# Substitutions in a nanobody against a PadR family regulator

The target is a PadR family transcriptional regulator from Chloroflexota.

Target sequence: MDIVILGLLMVQDLTVYQLNQAFKSGMALIYSASYGSILSAIKKLLALNEITFIELVENGRNKKIYHITEAGRAHFYQWMHADIDGNKLETMALCKVFFLGLIESDDDKKNILENIISSIIRMEESLNQLSQYLSHLQLTNEEKKLHGYQFKTLDYGIRSHGLAREWAQQLLDEL

Starting nanobody, numbered sequentially along the chain: EVQLVESGGGVVQPGGSLRLSCVASRIDVKKRSMAWYRQTPGNQRDWLATINFLLFLDYADSVKGRFTVSRDNAKNTVYLQMNSLRPEDTALYYCRDEDYDYWGQGTLVTVSS

Predicted structure:
């Protein structure tokens, strides 16, 4: 959440209303957010000095306009170049690609895409190892009934990461 | 002061096409959520289409596939291309800056045989 807000503020200064609209119409394809979660993330980023704001009265309304600081920019660029760890690999990969146009160097775009692909390959290897382990379990008939469909969700995970890898490779090849 | 000036309205036959323009001053349309609305007498203004600063587009179901919103950043202008016009599309059409609630004065579209 926090990093997506930083990425949006890399594009331009924004009000909370504009941030909420970006999540409703732009980022909704990748990343959903509630208004409350946006406000919570703004509070955190303010406390970290990664964003600031000014207050403006326009058309009779008081609005806070948020701005990314140098600390926020540094955090955003560090995140763009970092490996993706954890359970939200596909979401984070999509977020990085969504913001890839903010990276001016084609060499940097290449490195970022290569890191995304490496992260996906590591996850595919993990999922395949789990699949092999599960395929050797001796299960009772009741265990097969319950876990058979759980194993199908693992198969989906393997297939979806394979698709993501192929897609990211295509983006890399087009550079 | 911010101004939004709509133009391009007129009389057109059913099935016809029309392109509306909204020229903005004192704001930069590429940085805003710009929208088109329409209003018939005695009714509230109905949202039709929005283009935001990320170039994402959204349309009301009633105009999806017939209307297209776009913009020209160099001319600071937002467009509404209206195709396959129907008599029920007859209305006063408004441009709006949704972020700061600025409205134009409107341009009249009449669809009549």

Every structure and binding outcome below comes from prediction, and none is measured.

## Trial 1: F53Y+Y100W

In the starting design, the first reference, binder Phe53 contacts target Val11, Gln12, Leu14 and Ala22, while binder Tyr100 contacts target Glu58, Asn59 and Lys63. F53Y+Y100W amounts to a neutral change in predicted binding, so the reference stays. Trp100 additionally reaches target Leu56, Arg61 and Ile65, while Tyr53 trades target Val11 and Ala22 for Gln18. The effects may cancel, or both may be small.

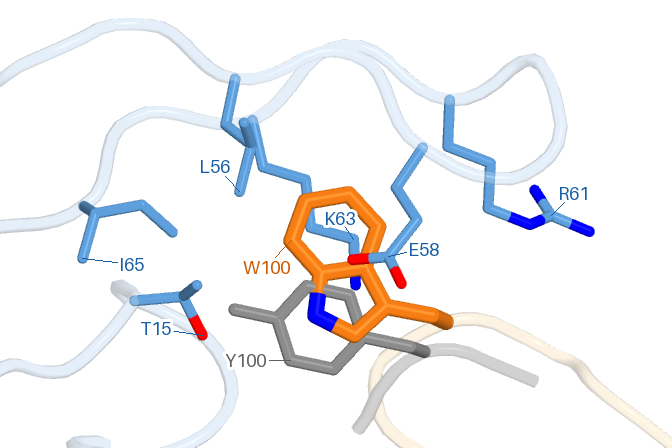
Y100W near target Leu56, Glu58, Arg61, Lys63 and Ile65, with the old side chain gray, the new one orange and target residues blue. These views use one predicted model apiece and draw its polar contacts as dashes; the text follows the consensus of the predictions, so the two can differ.

## Trial 2: S33T+Y100F

Binder Ser33 has no lasting target contact, and Tyr100 lies against target Glu58 and Lys63. The predicted binding call is a gain, and this variant becomes the reference. Binder Thr33 and Glu98 now meet target Tyr17, and Phe100 adds target Leu56. Added nonpolar contact may outweigh a lost hydrogen bond between binder Asn52 and target Ser25.

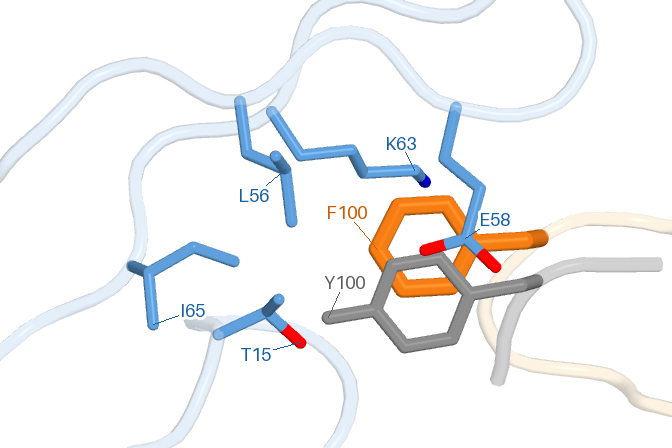
Y100F near target Leu56, Glu58 and Lys63.

## Trial 3: N52S+D58Y+D99L

Binder Asn52 grazes target Gln21, Ala22 and Ser25, Asp58 has no stable partner, and Asp99 hydrogen-bonds to target Gln18. Should the binder carry these substitutions, its predicted affinity falls sharply, and no reliable complex emerges. Leucine cannot replace the aspartate's side-chain hydrogen bond, which may contribute.

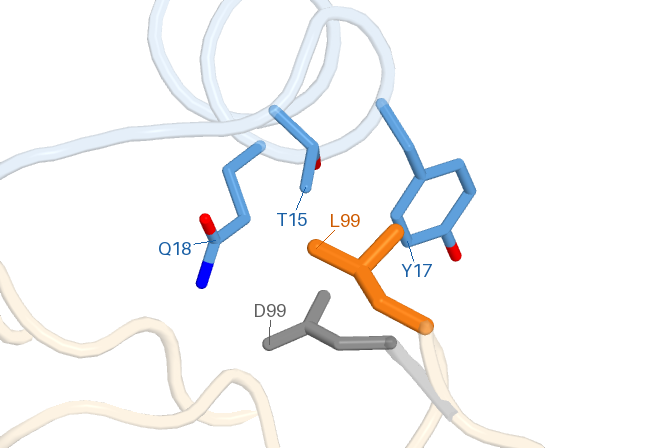
D99L, overlaid on the reference pose, near target Thr15, Tyr17 and Gln18.

## Trial 4: T33V+D99E

Binder Thr33 contacts target Tyr17, and Asp99 bonds to target Gln18. Under T33V+D99E, modelled binding is better, and both carry forward. Val33 adds target Gln21, while Glu99 hydrogen-bonds to target Thr15, touches Tyr17 and forms a salt bridge with Lys63. Binder Asn52 regains its bond to target Ser25, though binder Glu98 loosens from target Tyr17. The charge pairing and broader packing could both help.

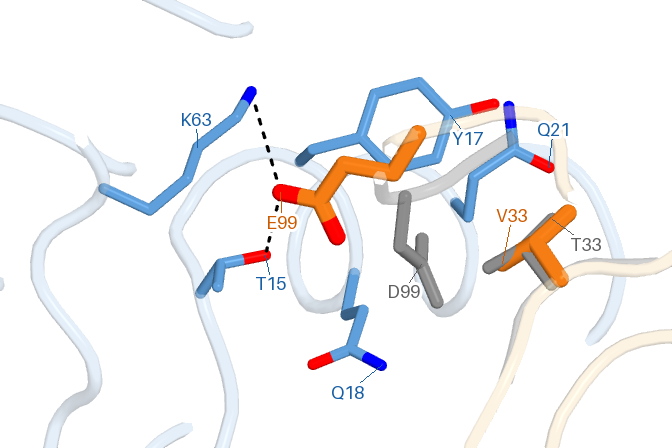
T33V+D99E near target Thr15, Tyr17, Gln21 and Lys63.

## Trial 5: E98S+E99D

Binder Glu98 only brushes target Tyr17, while Glu99 engages target Thr15, Tyr17 and Lys63. With E98S+E99D, predicted binding holds steady, and the reference stays. Ser98 rests against target Tyr17, and Asp99 keeps the hydrogen bond and salt bridge, suggesting that the shorter acid suffices.

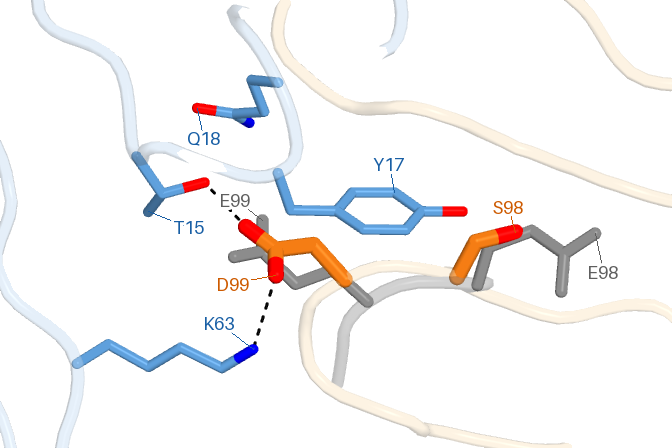
E98S+E99D near target Thr15, Tyr17, Gln18 and Lys63.

## Trial 6: F56N+E99F+F100Y

Binder Phe56 covers target Ser25, Gly26 and Phe98. Binder Glu99 pairs with target Lys63, which Phe100 also contacts. The combination counts as a large downgrade to predicted binding, with no dependable placement on the target. Losing either the ring at 56 or the charge at 99 could explain it.

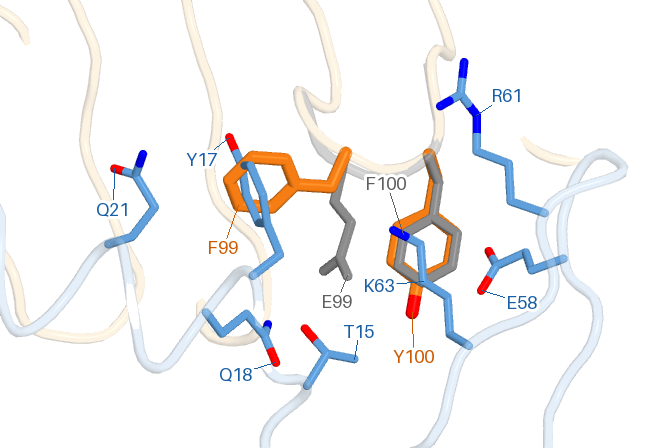
E99F+F100Y, overlaid on the reference pose, near target Thr15, Tyr17, Glu58 and Lys63.

## Trial 7: L57P+E99D

Binder Leu57 makes no persistent contact, whereas Glu99 bonds to target Thr15 and Lys63. The computed binding call is no change, and neither substitution is kept. Pro57 skims target Ser25, and Asp99 hydrogen-bonds to target Gln18 and, through the backbone, Lys63. These bonds may compensate for the lost salt bridge.

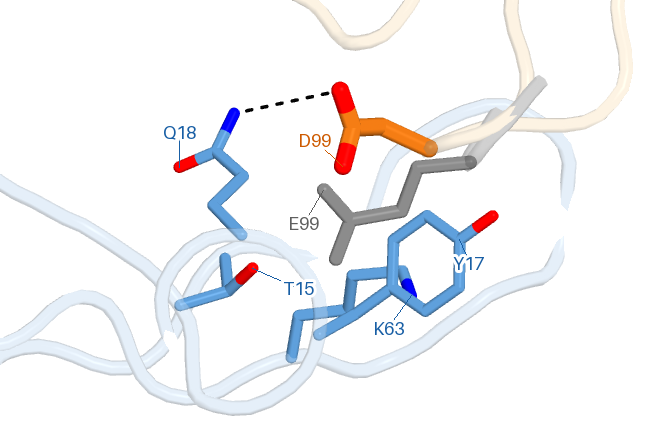
E99D near target Thr15, Tyr17, Gln18 and Lys63.

## Trial 8: F53A+D101E

Binder Phe53 sits among target Val11, Gln12, Leu14, Gln18 and Ala22, while Asp101 bonds to target Asn59 and Arg61. Should the binder carry F53A+D101E, its affinity is expected to fall. Glu101 preserves the backbone hydrogen bond and salt bridge, but Ala53 scarcely reaches the target, making the missing ring the likelier cause.

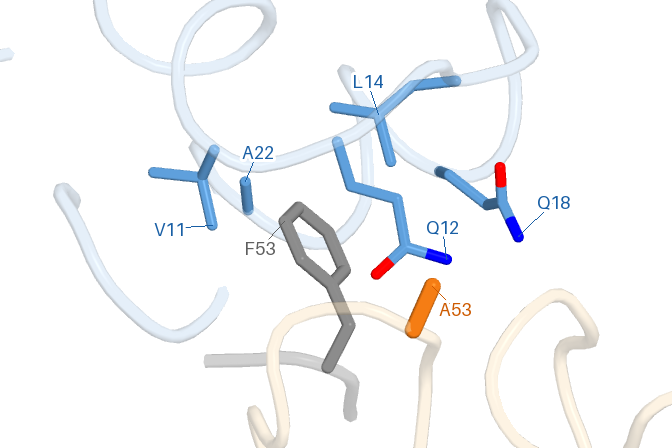
F53A near target Val11, Gln12, Leu14, Gln18 and Ala22.

## Trial 9: K30R+V33T+L57P

Binder Lys30 grazes target Gln12, Val33 contacts target Tyr17 and Gln21, and Leu57 has no regular partner. Under these substitutions, predicted binding is better, giving a new reference. Arg30 and Pro57 touch the target only lightly, and Thr33 keeps just Tyr17. Binder Phe53 gains target Leu8, and binder Asn52 moves its bond from target Ser25 to the Gln21 backbone. Proline may stiffen its loop, but it accompanies no gain in trial 7, and the contacts offer no clear explanation.

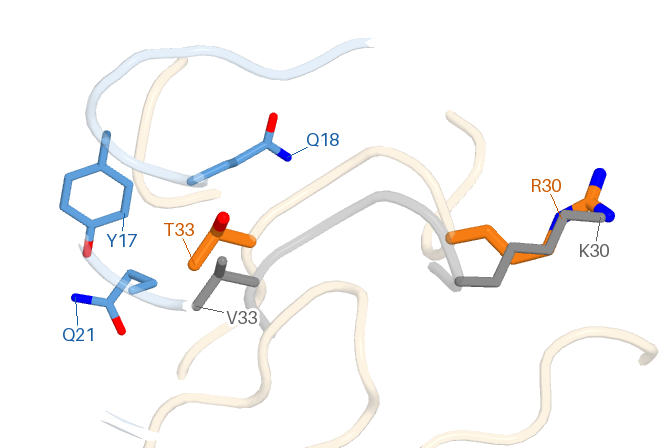
K30R+V33T with target Tyr17, Gln18 and Gln21.

## Trial 10: F53M+F56R

Binder Phe53 occupies the target patch around Leu8, Val11 and Leu14, and Phe56 lies over target Ser25 and Gly26. With F53M+F56R, predicted binding weakens greatly, leaving the bound arrangement uncertain. Flexible side chains, one of them charged, are probably poor replacements for flat nonpolar rings here.

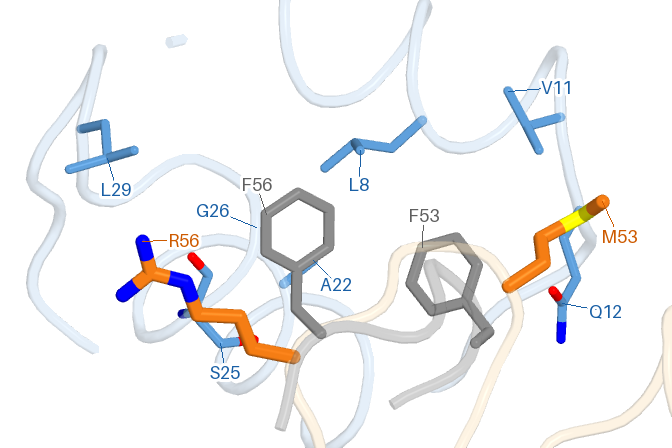
F53M+F56R near target Leu8, Val11, Ala22, Ser25 and Gly26.

## Trial 11: T33M+F56S+Y102Q

Binder Thr33 meets target Tyr17, Phe56 covers target Ser25 and Gly26, and Tyr102 hydrogen-bonds to target Glu58. This set represents a large downgrade to modelled binding and yields no trustworthy structure. Removing two aromatic rings may cost packing, and methionine may crowd position 33.

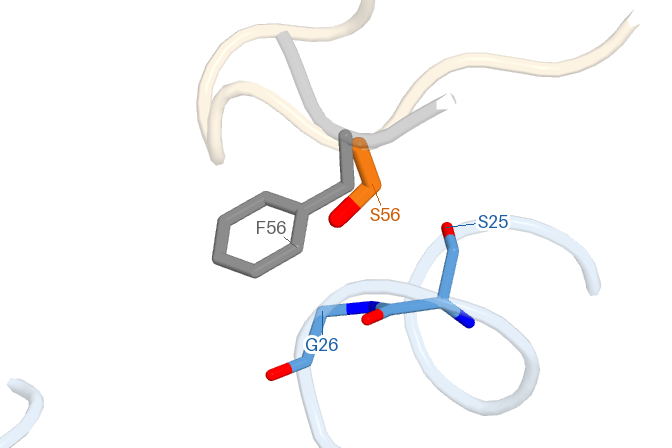
F56S near target Ser25 and Gly26.

## Trial 12: L55G+E98S+E99D

Binder Leu55 has no consistent contact, Glu98 touches target Tyr17, and Glu99 engages target Thr15 and Tyr17. The predicted binding call is a gain, and all three substitutions enter the reference. Ser98 keeps target Tyr17, and Asp99 bonds to target Gln18 and Lys63. Binder Lys31 and Thr33 recover target Gln12 and Gln21, respectively. Gly55 gains no contact but may let its loop settle. Although E98S+E99D is neutral in trial 5, that background differs, so glycine cannot take sole credit.

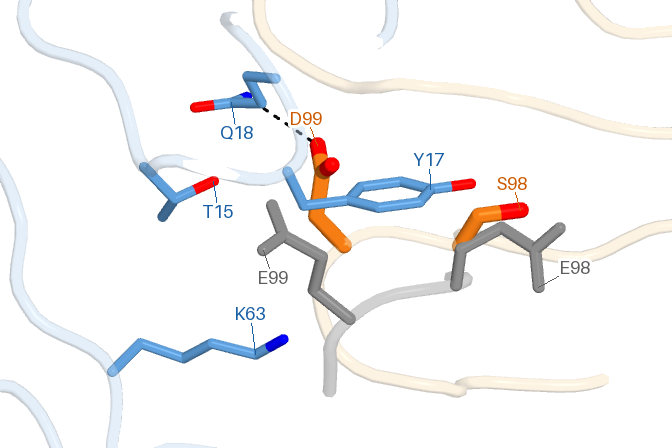
E98S+E99D beside target Thr15, Tyr17, Gln18 and Lys63.

## Trial 13: F53R+F56L+F100G

Binder Phe53 lies by target Val11 and Leu14, Phe56 by target Gly26 and Phe98, and Phe100 by target Glu58 and Lys63. Should the binder carry these substitutions, its computed affinity drops steeply, with no well-defined docking. Stripping aromatic surface from both CDR2 and CDR3 is a plausible cause.

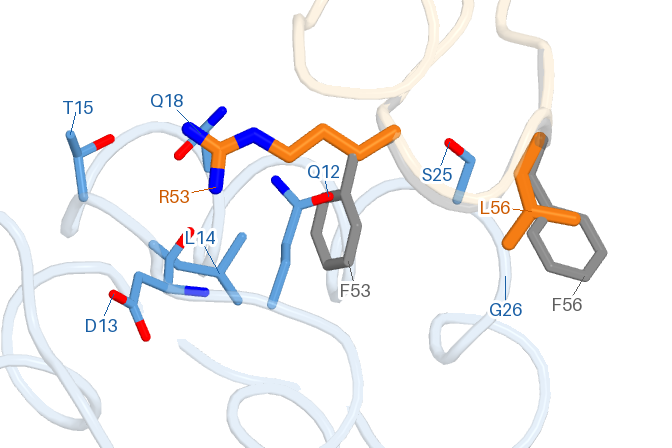
F53R+F56L, overlaid on the reference pose, near target Gln12, Leu14, Ser25 and Gly26.

## Trial 14: L54P+F56L

Binder Leu54 contacts target Val11 and Phe98, and Phe56 contacts target Ser25, Gly26 and Phe98. Under L54P+F56L, predicted binding is far worse, and new contacts cannot be assigned. Proline may distort the loop, and leucine, though nonpolar, may not reproduce the ring's flat face.

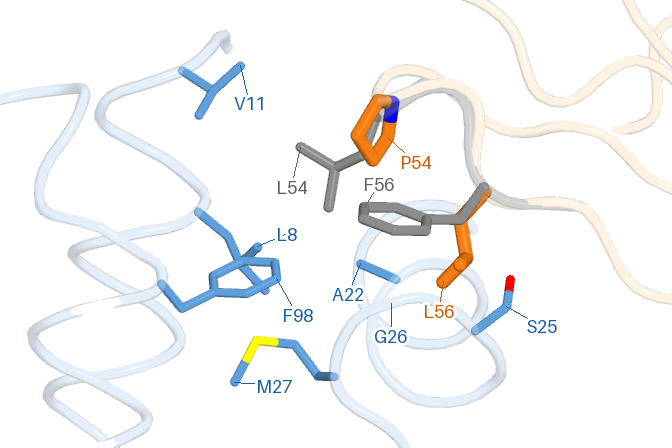
L54P+F56L, overlaid on the reference pose, near target Val11, Ser25, Gly26 and Phe98.

## Trial 15: S98E+F100W

Binder Ser98 touches target Tyr17, and Phe100 rests against target Glu58 and Lys63. With S98E+F100W, modelled binding holds steady, and the reference stays. Glu98 hydrogen-bonds to target Tyr17, and Trp100 adds target Leu56, Arg61 and Ile65. As in trial 1, the wider footprint brings no evident benefit, so contacts alone do not explain the result.

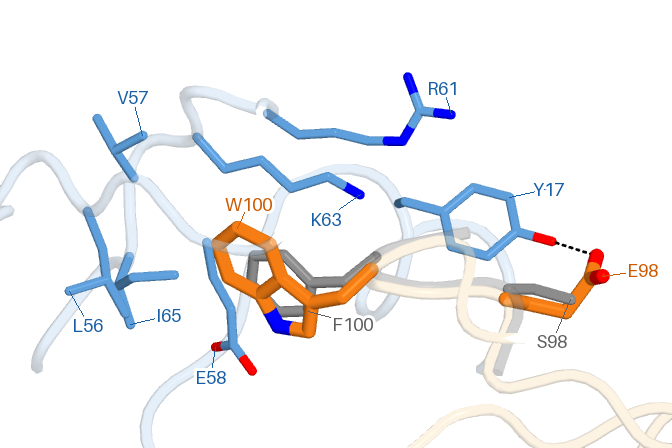
S98E+F100W near target Tyr17, Leu56, Glu58, Arg61, Lys63 and Ile65.

## Trial 16: R32F+L54F+D58K

Binder Arg32 forms a salt bridge with target Glu58, Leu54 contacts target Val11 and Phe98, and binder Asp58 brushes target Ser25. Together the substitutions are a large downgrade to predicted binding, without a credible bound geometry. The lost charge pair, extra bulk at 54 or charge reversal at 58 could each contribute.

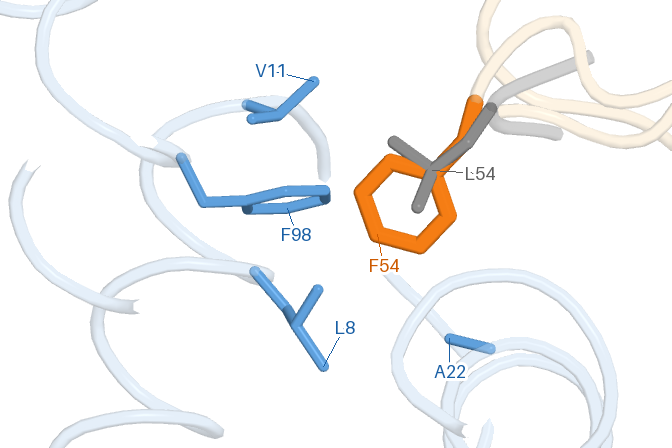
L54F near target Leu8, Val11, Ala22 and Phe98.

## Trial 17: N52H+F56S+S98G

Binder Asn52 hydrogen-bonds to target Gln21 and Ser25, Phe56 covers target Ser25, Gly26 and Phe98, and binder Ser98 meets target Tyr17. The computed binding call is a heavy loss, and the binder's position is unresolved. Every variant replacing Phe56 fares this way, which implicates the ring, although it is never changed alone.

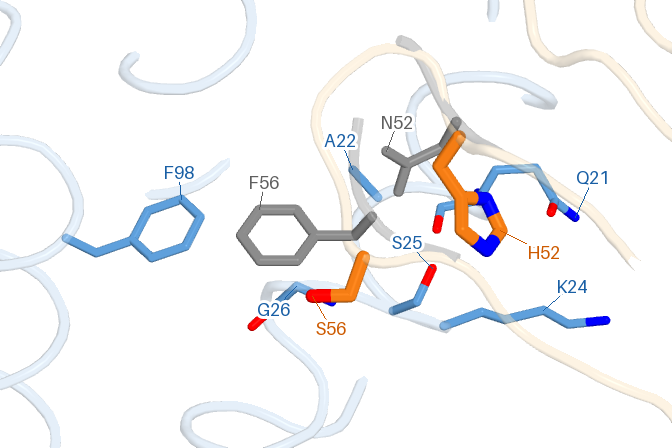
N52H+F56S, overlaid on the reference pose, near target Gln21, Ser25, Gly26 and Phe98.

## Trial 18: I27L+D99E

Binder Ile27 lightly touches target Glu58, and Asp99 bonds to target Gln18 and Lys63. Should the binder carry I27L+D99E, its predicted affinity falls, so the reference stays. Leu27 makes no lasting contact, while Glu99 exchanges target Gln18 for Thr15 and Tyr17 and gains a salt bridge to Lys63. Because D99E accompanies a gain in trial 4, the loss may reflect Leu27 or the changed background.

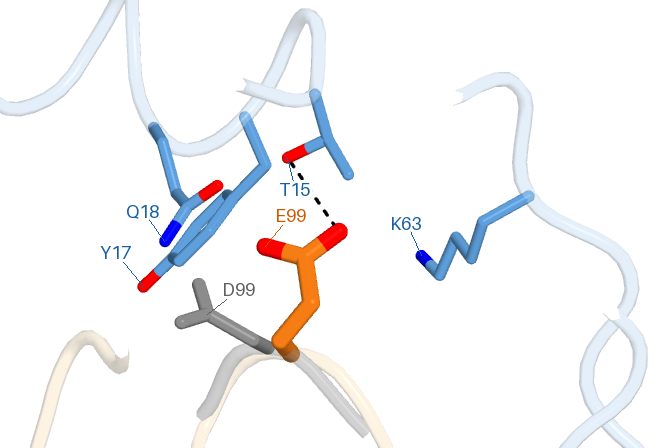
D99E near target Thr15, Tyr17, Gln18 and Lys63.

## Final design: K30R+S33T+L55G+L57P+E98S+Y100F

The best design is the trial 12 variant. Its predicted binding is far better than that of the start, and its interface is modelled with moderate confidence.

Final sequence: EVQLVESGGGVVQPGGSLRLSCVASRIDVRKRTMAWYRQTPGNQRDWLATINFLGFPDYADSVKGRFTVSRDNAKNTVYLQMNSLRPEDTALYYCRDSDFDYWGQGTLVTVSS

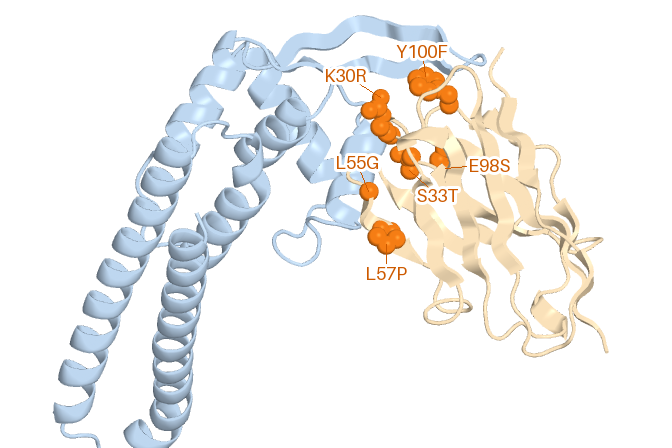
The whole final complex, with the target pale blue, the binder pale orange and side chains that differ from the start as orange spheres.

## What the predictions favor

In CDR2, the predictions favor nonpolar binder residues: Phe53 against target Val11, Leu14 and Ala22, Leu54 against target Val11 and Phe98, and Phe56 over target Ser25, Gly26 and Phe98. Binder Asn52 adds hydrogen bonds alongside. Gly55 and Pro57 may shape this loop, though neither is tested alone.

In CDR3, they favor an acid at binder position 99 near target Lys63, with either length workable depending on context. Phenylalanine suffices at 100, and serine or glutamate fits at 98. Binder Asp101 pairs with target Arg61, while binder Tyr102 and the CDR1 residue Arg32 engage target Glu58. A small branched residue at binder position 33 suits target Tyr17.

The predictions disfavor combinations that replace Phe56 or Leu54, remove the ring at 53 or put a nonpolar residue at 99, and they show no advantage in enlarging position 100 merely to add contacts.